Reading the mutations in a minibinder against a Trm112 family protein

The target is a Trm112 family protein: MAHLSKQLLEVLRCPVTGAALVERDGVLVSGESGPDGLRRTYRLEEGIPVLLASEAQTAASDAAHPGTR

The starting binder is a 77-residue helical miniprotein: MKKLKEKLSKEERELVKIIAKGPSAIEEAKKWLEKNPDLATTAVSLVMFVGKENGIPDEVVDKFNNIVAEVMKKRSS

Predicted complex (target, then binder):
Amino acid sequence: MAHLSKQLLEVLRCPVTGAALVERDGVLVSGESGPDGLRRTYRLEEGIPVLLASEAQTAASDAAHPGTR
Amino acid sequence: MKKLKEKLSKEERELVKIIAKGPSAIEEAKKWLEKNPDLATTAVSLVMFVGKENGIPDEVVDKFNNIVAEVMKKRSS
């Protein structure tokens, strides 16, 4: 099974913003906010990142409850 | 996977079809990428999904992803 390497991830860019992507908590996060002030996130399905602009989610929903673990 | 294919553009569906041909399609996929450099990041996802779905060897998927990395580095520099 192919893996998303760190080297590959470092060259990929967010399909919405064009920013670099970082892996956080099992998802990929755009390094820059979009025009709405929210960072785009991309889920992994079975270890495969879903890097389609239509599938982008926003980091605000994940950040809405900091420290409420 | 079926839902992701329903959302694809024409160009993205062309890539899926190319990769579904198997490991011999890597050169055709490279030509597709040269025509569609703005879709390089999305192409990684499609190739990995299509490769898993169609039993494409990991080495073929990795080879395509290396080609994507080269294209992205050229576009970024």
């Amino acid at each position: 099974m192919a893996h998303l390497s760190k080297q590959l991830l470092e060259v990929l860019r967010c399909p919405v913003t064009g920013a670099a992507l970082v892996e956080r908590d099992g998802v990929l996060v755009s390094g820059e906010s979009g025009p709405d002030g929210l960072r785009r996130t991309y889920r992994l399905e079975e270890g495969i990142p879903v890097l389609l602009a239509s599938e982008a989610q926003t980091a605000a929903s994940d950040a809405a409850h900091p420290g409420t673990r | 996977m079926k839902k992701l294919k329903e959302k694809l553009s024409k160009e993205e569906r062309e890539l899926v079809k190319i990769i579904a041909k198997g490991p011999s399609a890597i050169e055709e996929a490279k030509k597709w990428l040269e025509k569609n450099p703005d879709l390089a990041t999305t192409a990684v996802s499609l190739v990995m999904f299509v490769g898993k779905e169609n039993g494409i060897p990991d080495e073929v998927v990795d080879k395509f992803n290396n080609i994507v990395a080269e294209v992205m580095k050229k576009r970024s520099s």

The site combines the target's N-terminus (Met1 to Leu4), a mostly hydrophobic patch (Leu8, Val11, Leu12, Arg13), and a loop from Ile48 to Leu52 flanked by acidic Glu45, Glu46 and Glu55. Binder helix 4 lies along that loop, helix 5 covers the N-terminus and patch, and helix 1 sits near target Glu55. All structures here are predicted, and every verdict on binding is computed from them rather than measured. "The parent" means the best design so far, on which each mutant is built.

1. Leu4Lys + Val68Arg ranks far lower than the parent. Binder Leu4 originally rests against target Val50 and Glu55, while Val68 grazes target Leu12. The mutant cannot be placed reliably, so its contacts are unknown, but bringing charges next to hydrophobic surface is a plausible cost.

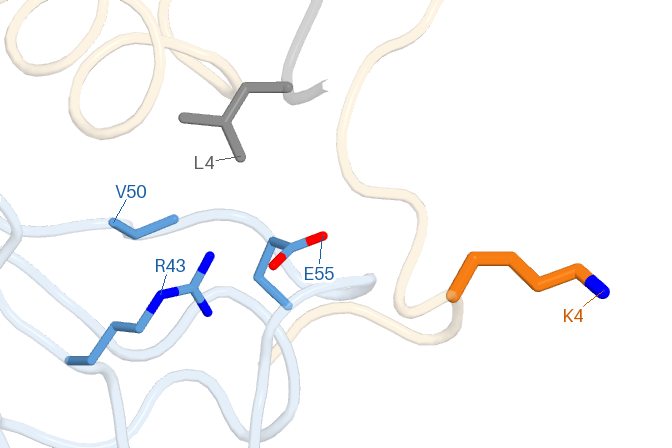
Leu4Lys overlaid on the parent's pose near target Arg43, Val50 and Glu55, with the old side chain gray, the new one orange and target residues blue. Only one of the repeated predictions is pictured each time, with dashes for its possible hydrogen bonds; some don't hold up in repeat predictions, and the text doesn't count them.

2. Thr41Trp + Ser45Ile is predicted to be very damaging. In the parent, Thr41 sits against target Leu12 and Leu51 and hydrogen bonds to the Arg13 backbone, while binder Ser45 bonds to the backbone of target Pro49 and Leu51. No trustworthy pose emerges for the mutant. Both mutations replace a hydroxyl with hydrophobic bulk, probably where there is little room.

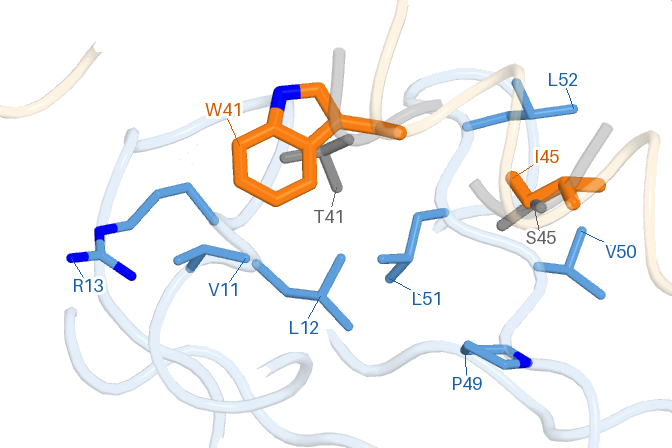
Thr41Trp and Ser45Ile beside target Val11 to Arg13 and Pro49 to Leu52.

3. Leu4Met + Asp58Glu is predicted to be harmless but no improvement, so the parent stays. Binder residue 4 trades target Val50 and Glu55 for Leu52. Glu58 keeps the aspartate's contact with target Met1 and Ala2 and adds hydrogen bonds to their backbone. These conservative changes may be individually neutral or may cancel.

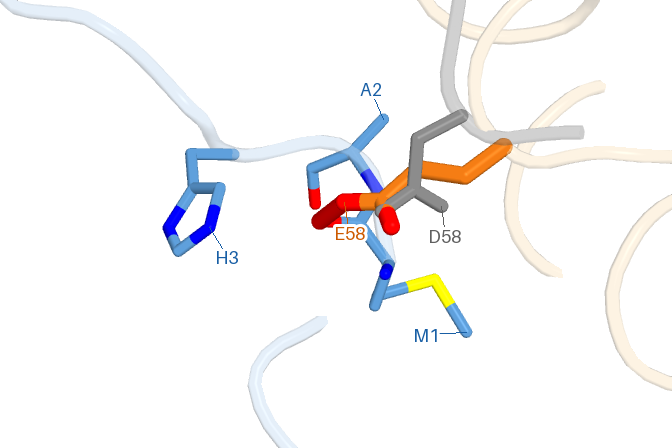
Asp58Glu beside target Met1, Ala2 and His3.

4. Lys3Trp + Lys7Arg is expected to enhance affinity and becomes the parent. Lys3 has no lasting partner, whereas Trp3 covers target Val50, Leu52 and Glu55 and hydrogen bonds to Glu45. An indole, broad and nonpolar but carrying a donor, seems well suited to a hydrophobic surface edged with acids. Arg7 preserves the salt bridge to target Glu55, though it approaches the target's positive Arg43. Nearby, binder Leu4 loses its contacts and binder Met1 reaches target Glu45 and Glu46. Neither mutation is tested alone.

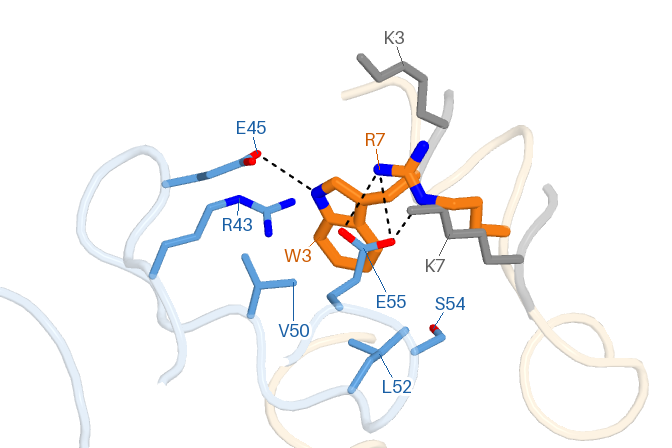
Lys3Trp and Lys7Arg with target Arg43, Glu45, Val50, Leu52 and Glu55.

5. With Thr41Asn + Met72Leu, predicted affinity decreases. Asn41 still bonds to the backbone of target Arg13 but gives up the threonine's packing against Leu12 and Leu51. Leu72 retains target Val11 and Leu12 while losing Arg13. One reading is that position 41 needs threonine's methyl group as well as a hydrogen bond, although this pair cannot separate the effects.

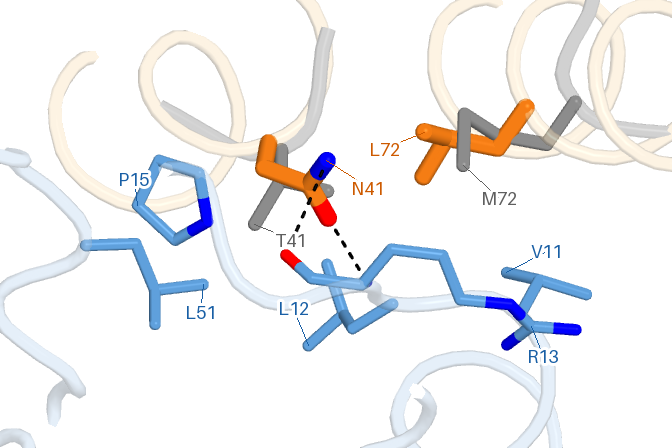
Thr41Asn and Met72Leu with target Val11, Leu12, Arg13 and Leu51.

6. Glu12Thr + Lys73Arg is predicted to be harmful. Binder residue 12 loses its faint contact with target Leu52, and Arg73 only brushes target Val11, against which the lysine packs. Binder Met1 also leaves target Glu45 and Glu46, and binder Val44 leaves target Leu12. Several small packing losses may be adding up.

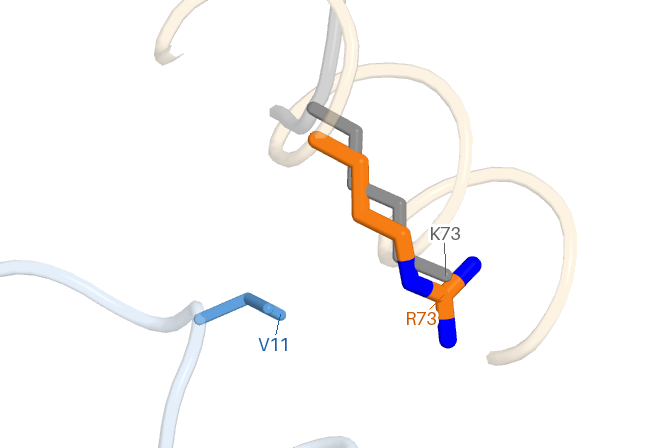
Lys73Arg next to target Val11.

7. Met48Tyr + Phe49Met ranks lower. Met48 lies against target His3, Leu4 and Ile48; the tyrosine contacts Ala2 and Ile48 and bonds to the His3 and Leu4 backbone. Meanwhile, the binder's Phe49 ring spans target Glu45, Ile48 and Val50, and methionine holds none of them. The new hydrogen bonds apparently fail to repay the lost packing.

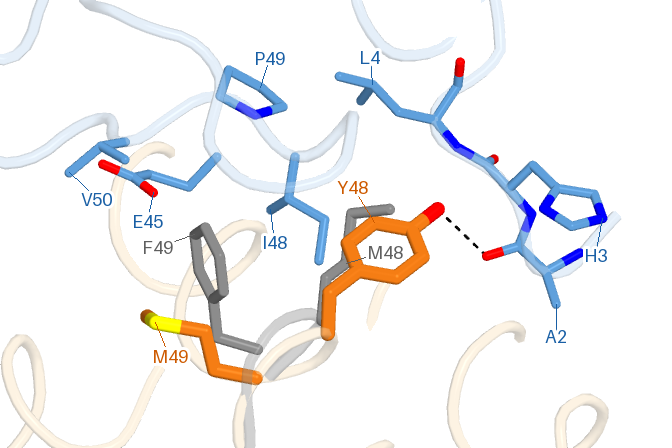
Met48Tyr and Phe49Met among target Ala2 to Leu4, Glu45, Ile48 and Val50.

8. Trp3His + Ser45Leu is expected to reduce affinity sharply. The smaller His3 keeps none of the tryptophan's contacts. Leu45 touches target Leu52 but cannot reproduce serine's hydrogen bonds to the Pro49 and Leu51 backbone, and the salt bridge from binder Arg7 to target Glu55 disappears too. Either mutation could account for much of the drop.

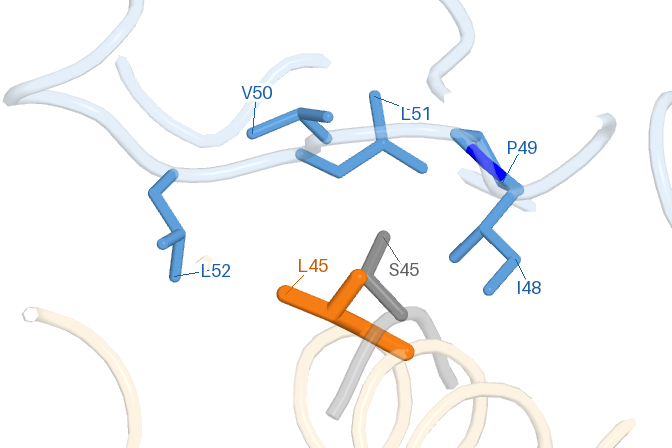
Ser45Leu against the target loop from Ile48 to Leu52.

9. Asp62Tyr + Ser76Gln is predicted to be advantageous, and both mutations are carried forward. Asp62 only skims target Met1 and Ala2, whereas Tyr62 rests on Ala2 and bonds to the His3 backbone. Gln76, replacing a serine with no stable contact, hydrogen bonds to target Arg13 and the Val11 backbone. Longer side chains seem to bring polar groups within reach at opposite edges of the site.

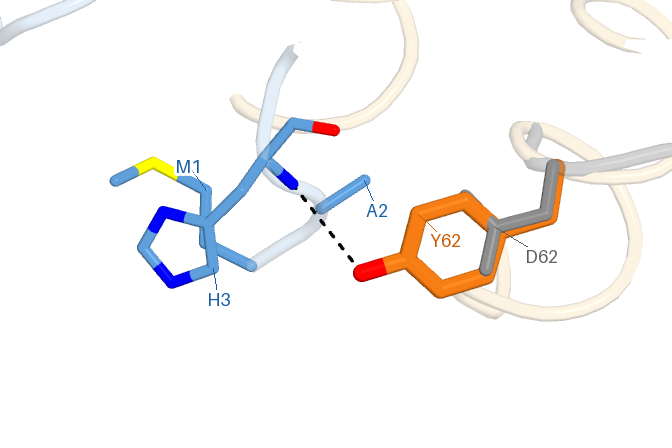
Asp62Tyr beside target Met1, Ala2 and His3.

10. Ser45Met + Asn65Val ranks far lower. Met45 spreads over target Pro49 to Leu52 but forfeits serine's bonds to the backbone there, and binder Trp3 loses target Glu45 and Leu52. Val65 contacts target Leu8 just as asparagine does. That casts suspicion on position 45, where extra hydrophobic contact appears a poor substitute for satisfying backbone polar groups.

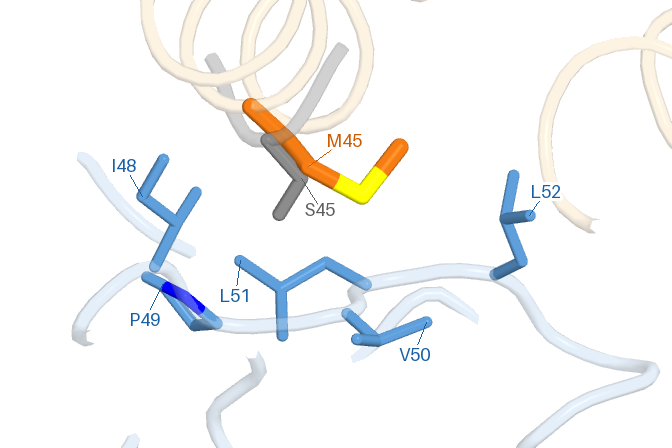
Ser45Met with target Ile48 to Leu52.

11. Met48Trp + Gln76Arg is predicted to be strongly harmful. Despite its size, Trp48 contacts only target His3 and Ile48, losing Leu4. Arg76 drops glutamine's hydrogen bonds and sets a positive charge against target Arg13. Charge repulsion and a rigid ring in place of a flexible chain are both reasonable explanations.

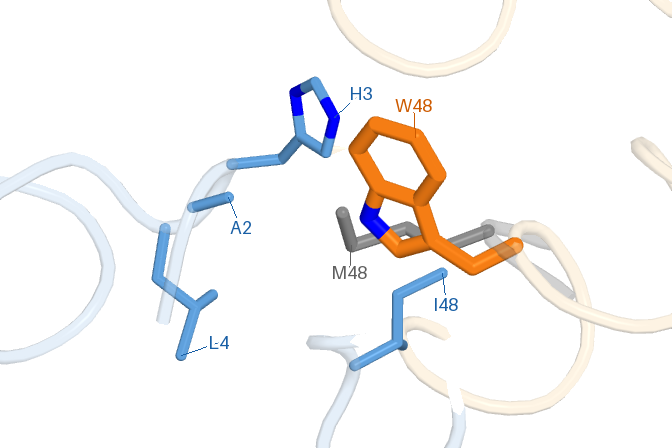
Met48Trp among target Ala2, His3, Leu4 and Ile48.

12. For Phe49Ile + Tyr62Phe, predicted affinity decreases steeply. Ile49 keeps target Ile48 but no longer reaches Glu45 or Val50. Phe62, lacking the hydroxyl, loses the bond to the target His3 backbone along with the Ala2 contact. As in mutant 7, removing the ring at 49 shrinks its footprint, although the loss at 62 may matter as much.

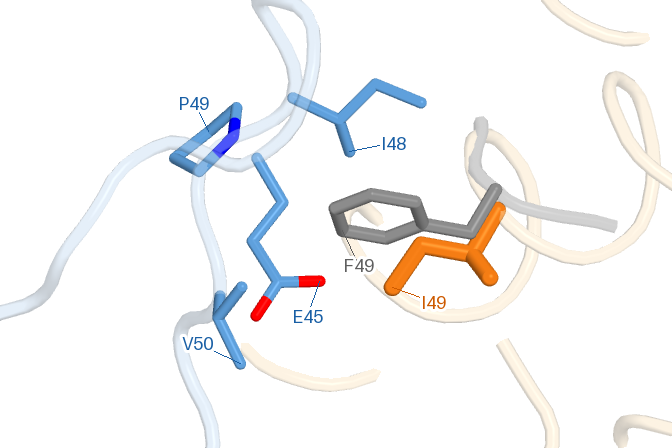
Phe49Ile near target Glu45 and Ile48 to Val50.

13. Glu12Gln + Ala69Gly ranks much lower. Before and after, binder residue 12 is in marginal contact with target Leu52, as is residue 69 with target Leu8 and Val11, so the contacts do not explain it. Glycine could destabilize helix 5, but that is conjecture.

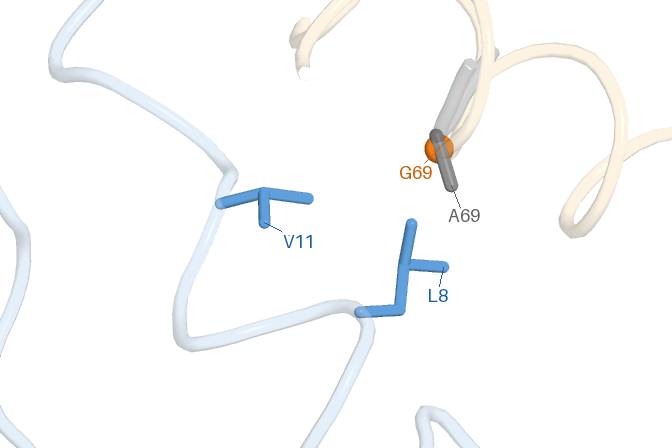
Ala69Gly near target Leu8 and Val11.

14. Ser45His + Lys52Trp is predicted to be severely damaging. It removes the serine's bonds to the target loop, plus the lysine's salt bridge to target Glu46 and contact with target Met1. The resulting complex is too uncertain to read. Histidine can form hydrogen bonds, so size may matter at 45 as well as polarity.

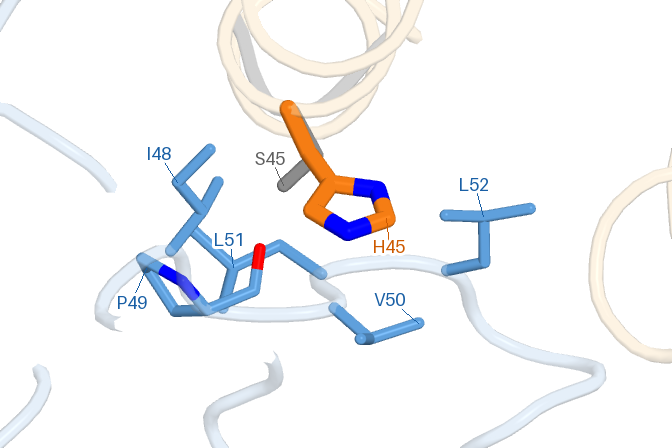
Ser45His overlaid on the parent's pose, with target Ile48 to Leu52.

15. Met1Arg + Thr41Tyr is expected to reduce affinity greatly. Binder Arg1 turns a simple contact with target Glu46 into salt bridges with Glu45 and Glu46. Tyr41, however, loses target Leu51 and the Arg13 backbone bond, and binder Met72 comes away from target Val11, Leu12 and Arg13. The large ring probably wedges this region apart.

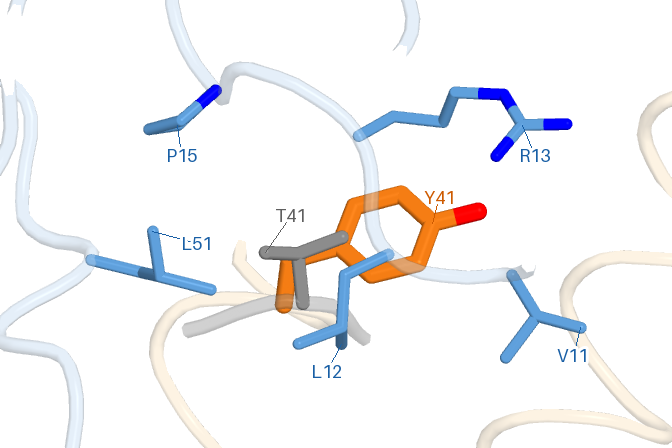
Thr41Tyr with target Val11 to Arg13, Pro15 and Leu51.

16. Met1Ser + Thr41Asn ranks far below the parent. Binder Ser1 gives up target Glu46 and merely grazes Glu45. Asn41 keeps target Leu12, Arg13 and the backbone bond, but misses Leu51, as it does in mutant 5. That repeated loss is suggestive, though modest for so large a drop.

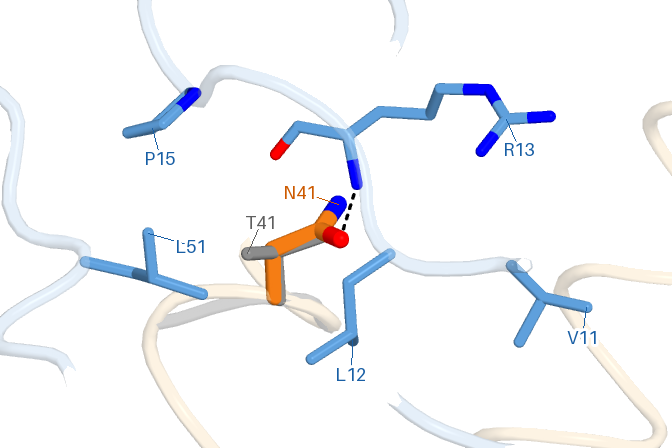
Thr41Asn with target Val11 to Arg13, Pro15 and Leu51.

17. Val44Trp + Lys52Trp is predicted to be very harmful. Trp44 adds target Pro49 to the valine's Leu8 and Leu12 contacts, but binder Thr41 loses target Leu12 and binder Met48 loses target Leu4, which suggests crowding. Trp52 touches target Glu46 without being able to form the lysine's salt bridge.

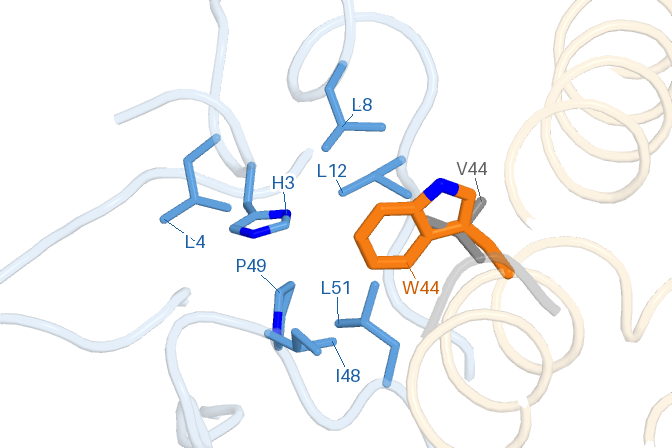
Val44Trp among target Leu4, Leu8, Leu12, Pro49 and Leu51.

18. With Met1Ser + Met72Leu, predicted affinity increases, making this the new parent. Binder Ser1 exchanges packing against target Glu46 for a glancing contact with Glu45, and Leu72 holds target Val11 and Leu12 but not Arg13. These contacts offer no clear reason for the gain. Still, each mutation ranks lower when paired with Thr41Asn (mutants 5 and 16), which points to Asn41 as the likely liability there.

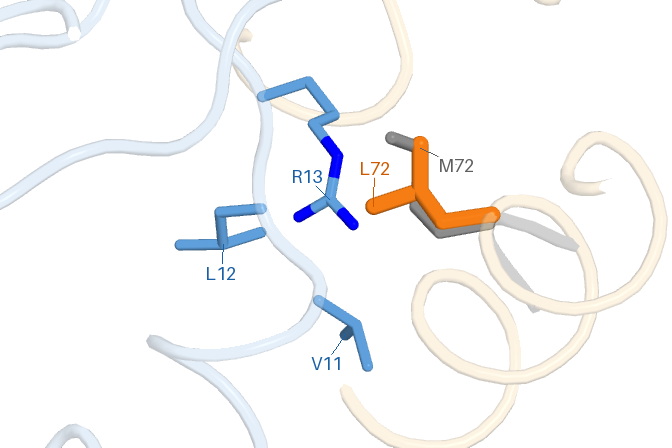
Met72Leu beside target Val11, Leu12 and Arg13.

19. Lys52Ala + Asp58Gln is expected to reduce affinity and is not kept. Ala52 loses the salt bridge to target Glu46 and the contact with target Met1. Gln58 retains none of the aspartate's packing or backbone bonds at target Met1 and Ala2. Binder Val61 and Tyr62 also let go of the target's N-terminus, suggesting that these contacts support one another.

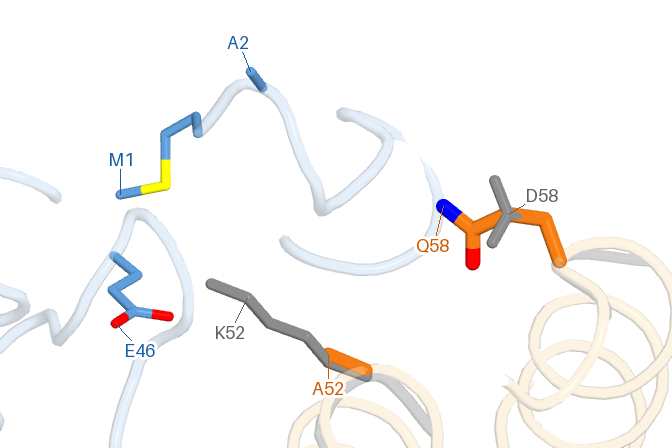
Lys52Ala and Asp58Gln with target Met1, Ala2 and Glu46.

The best design overall is mutant 18, which carries Met1Ser + Lys3Trp + Lys7Arg + Asp62Tyr + Met72Leu + Ser76Gln. It ranks far higher than the start, and its interface is confidently predicted.

Its sequence is: SKWLKERLSKEERELVKIIAKGPSAIEEAKKWLEKNPDLATTAVSLVMFVGKENGIPDEVVYKFNNIVAEVLKKRQS

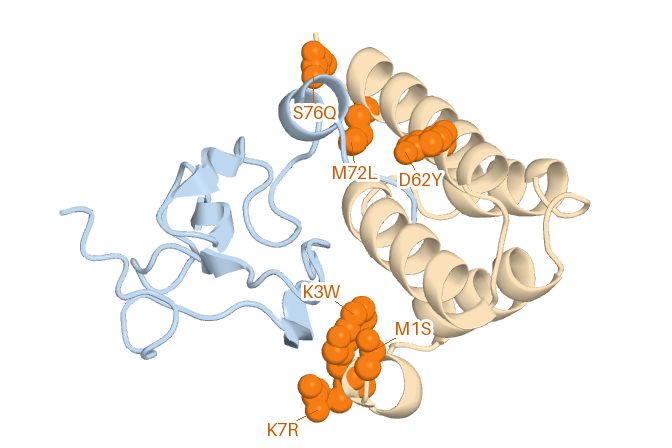
The final complex, with the target pale blue, the binder pale orange and side chains that differ from the start as orange spheres.

So what does this target want? At the center, the predictions favor small hydroxyl side chains that bond to its backbone: binder Thr41, which also packs against target Leu12 and Leu51, and binder Ser45. Thr42 makes a similar bond but is never varied. Around them, the favored binder has a compact Val44, a flexible Met48 and an aromatic Phe49, with Leu72 and Lys73 covering target Val11.

At the edges, the predictions favor Trp3 over target Val50 and Leu52, Arg7 and Lys52 opposite target Glu55 and Glu46, and Asp58 and Tyr62 bonding to the target's N-terminal backbone. Binder Gln76 is less certain, since its hydrogen bonds are not among the final design's steady contacts.

The predictions disfavor added bulk at binder positions 41, 44, 45 and 48, loss of the ring at 49 or the charge at 52, and possibly a positive charge beside target Arg13 or glycine within helix 5. Because every mutant changes a pair of residues, each preference remains an inference.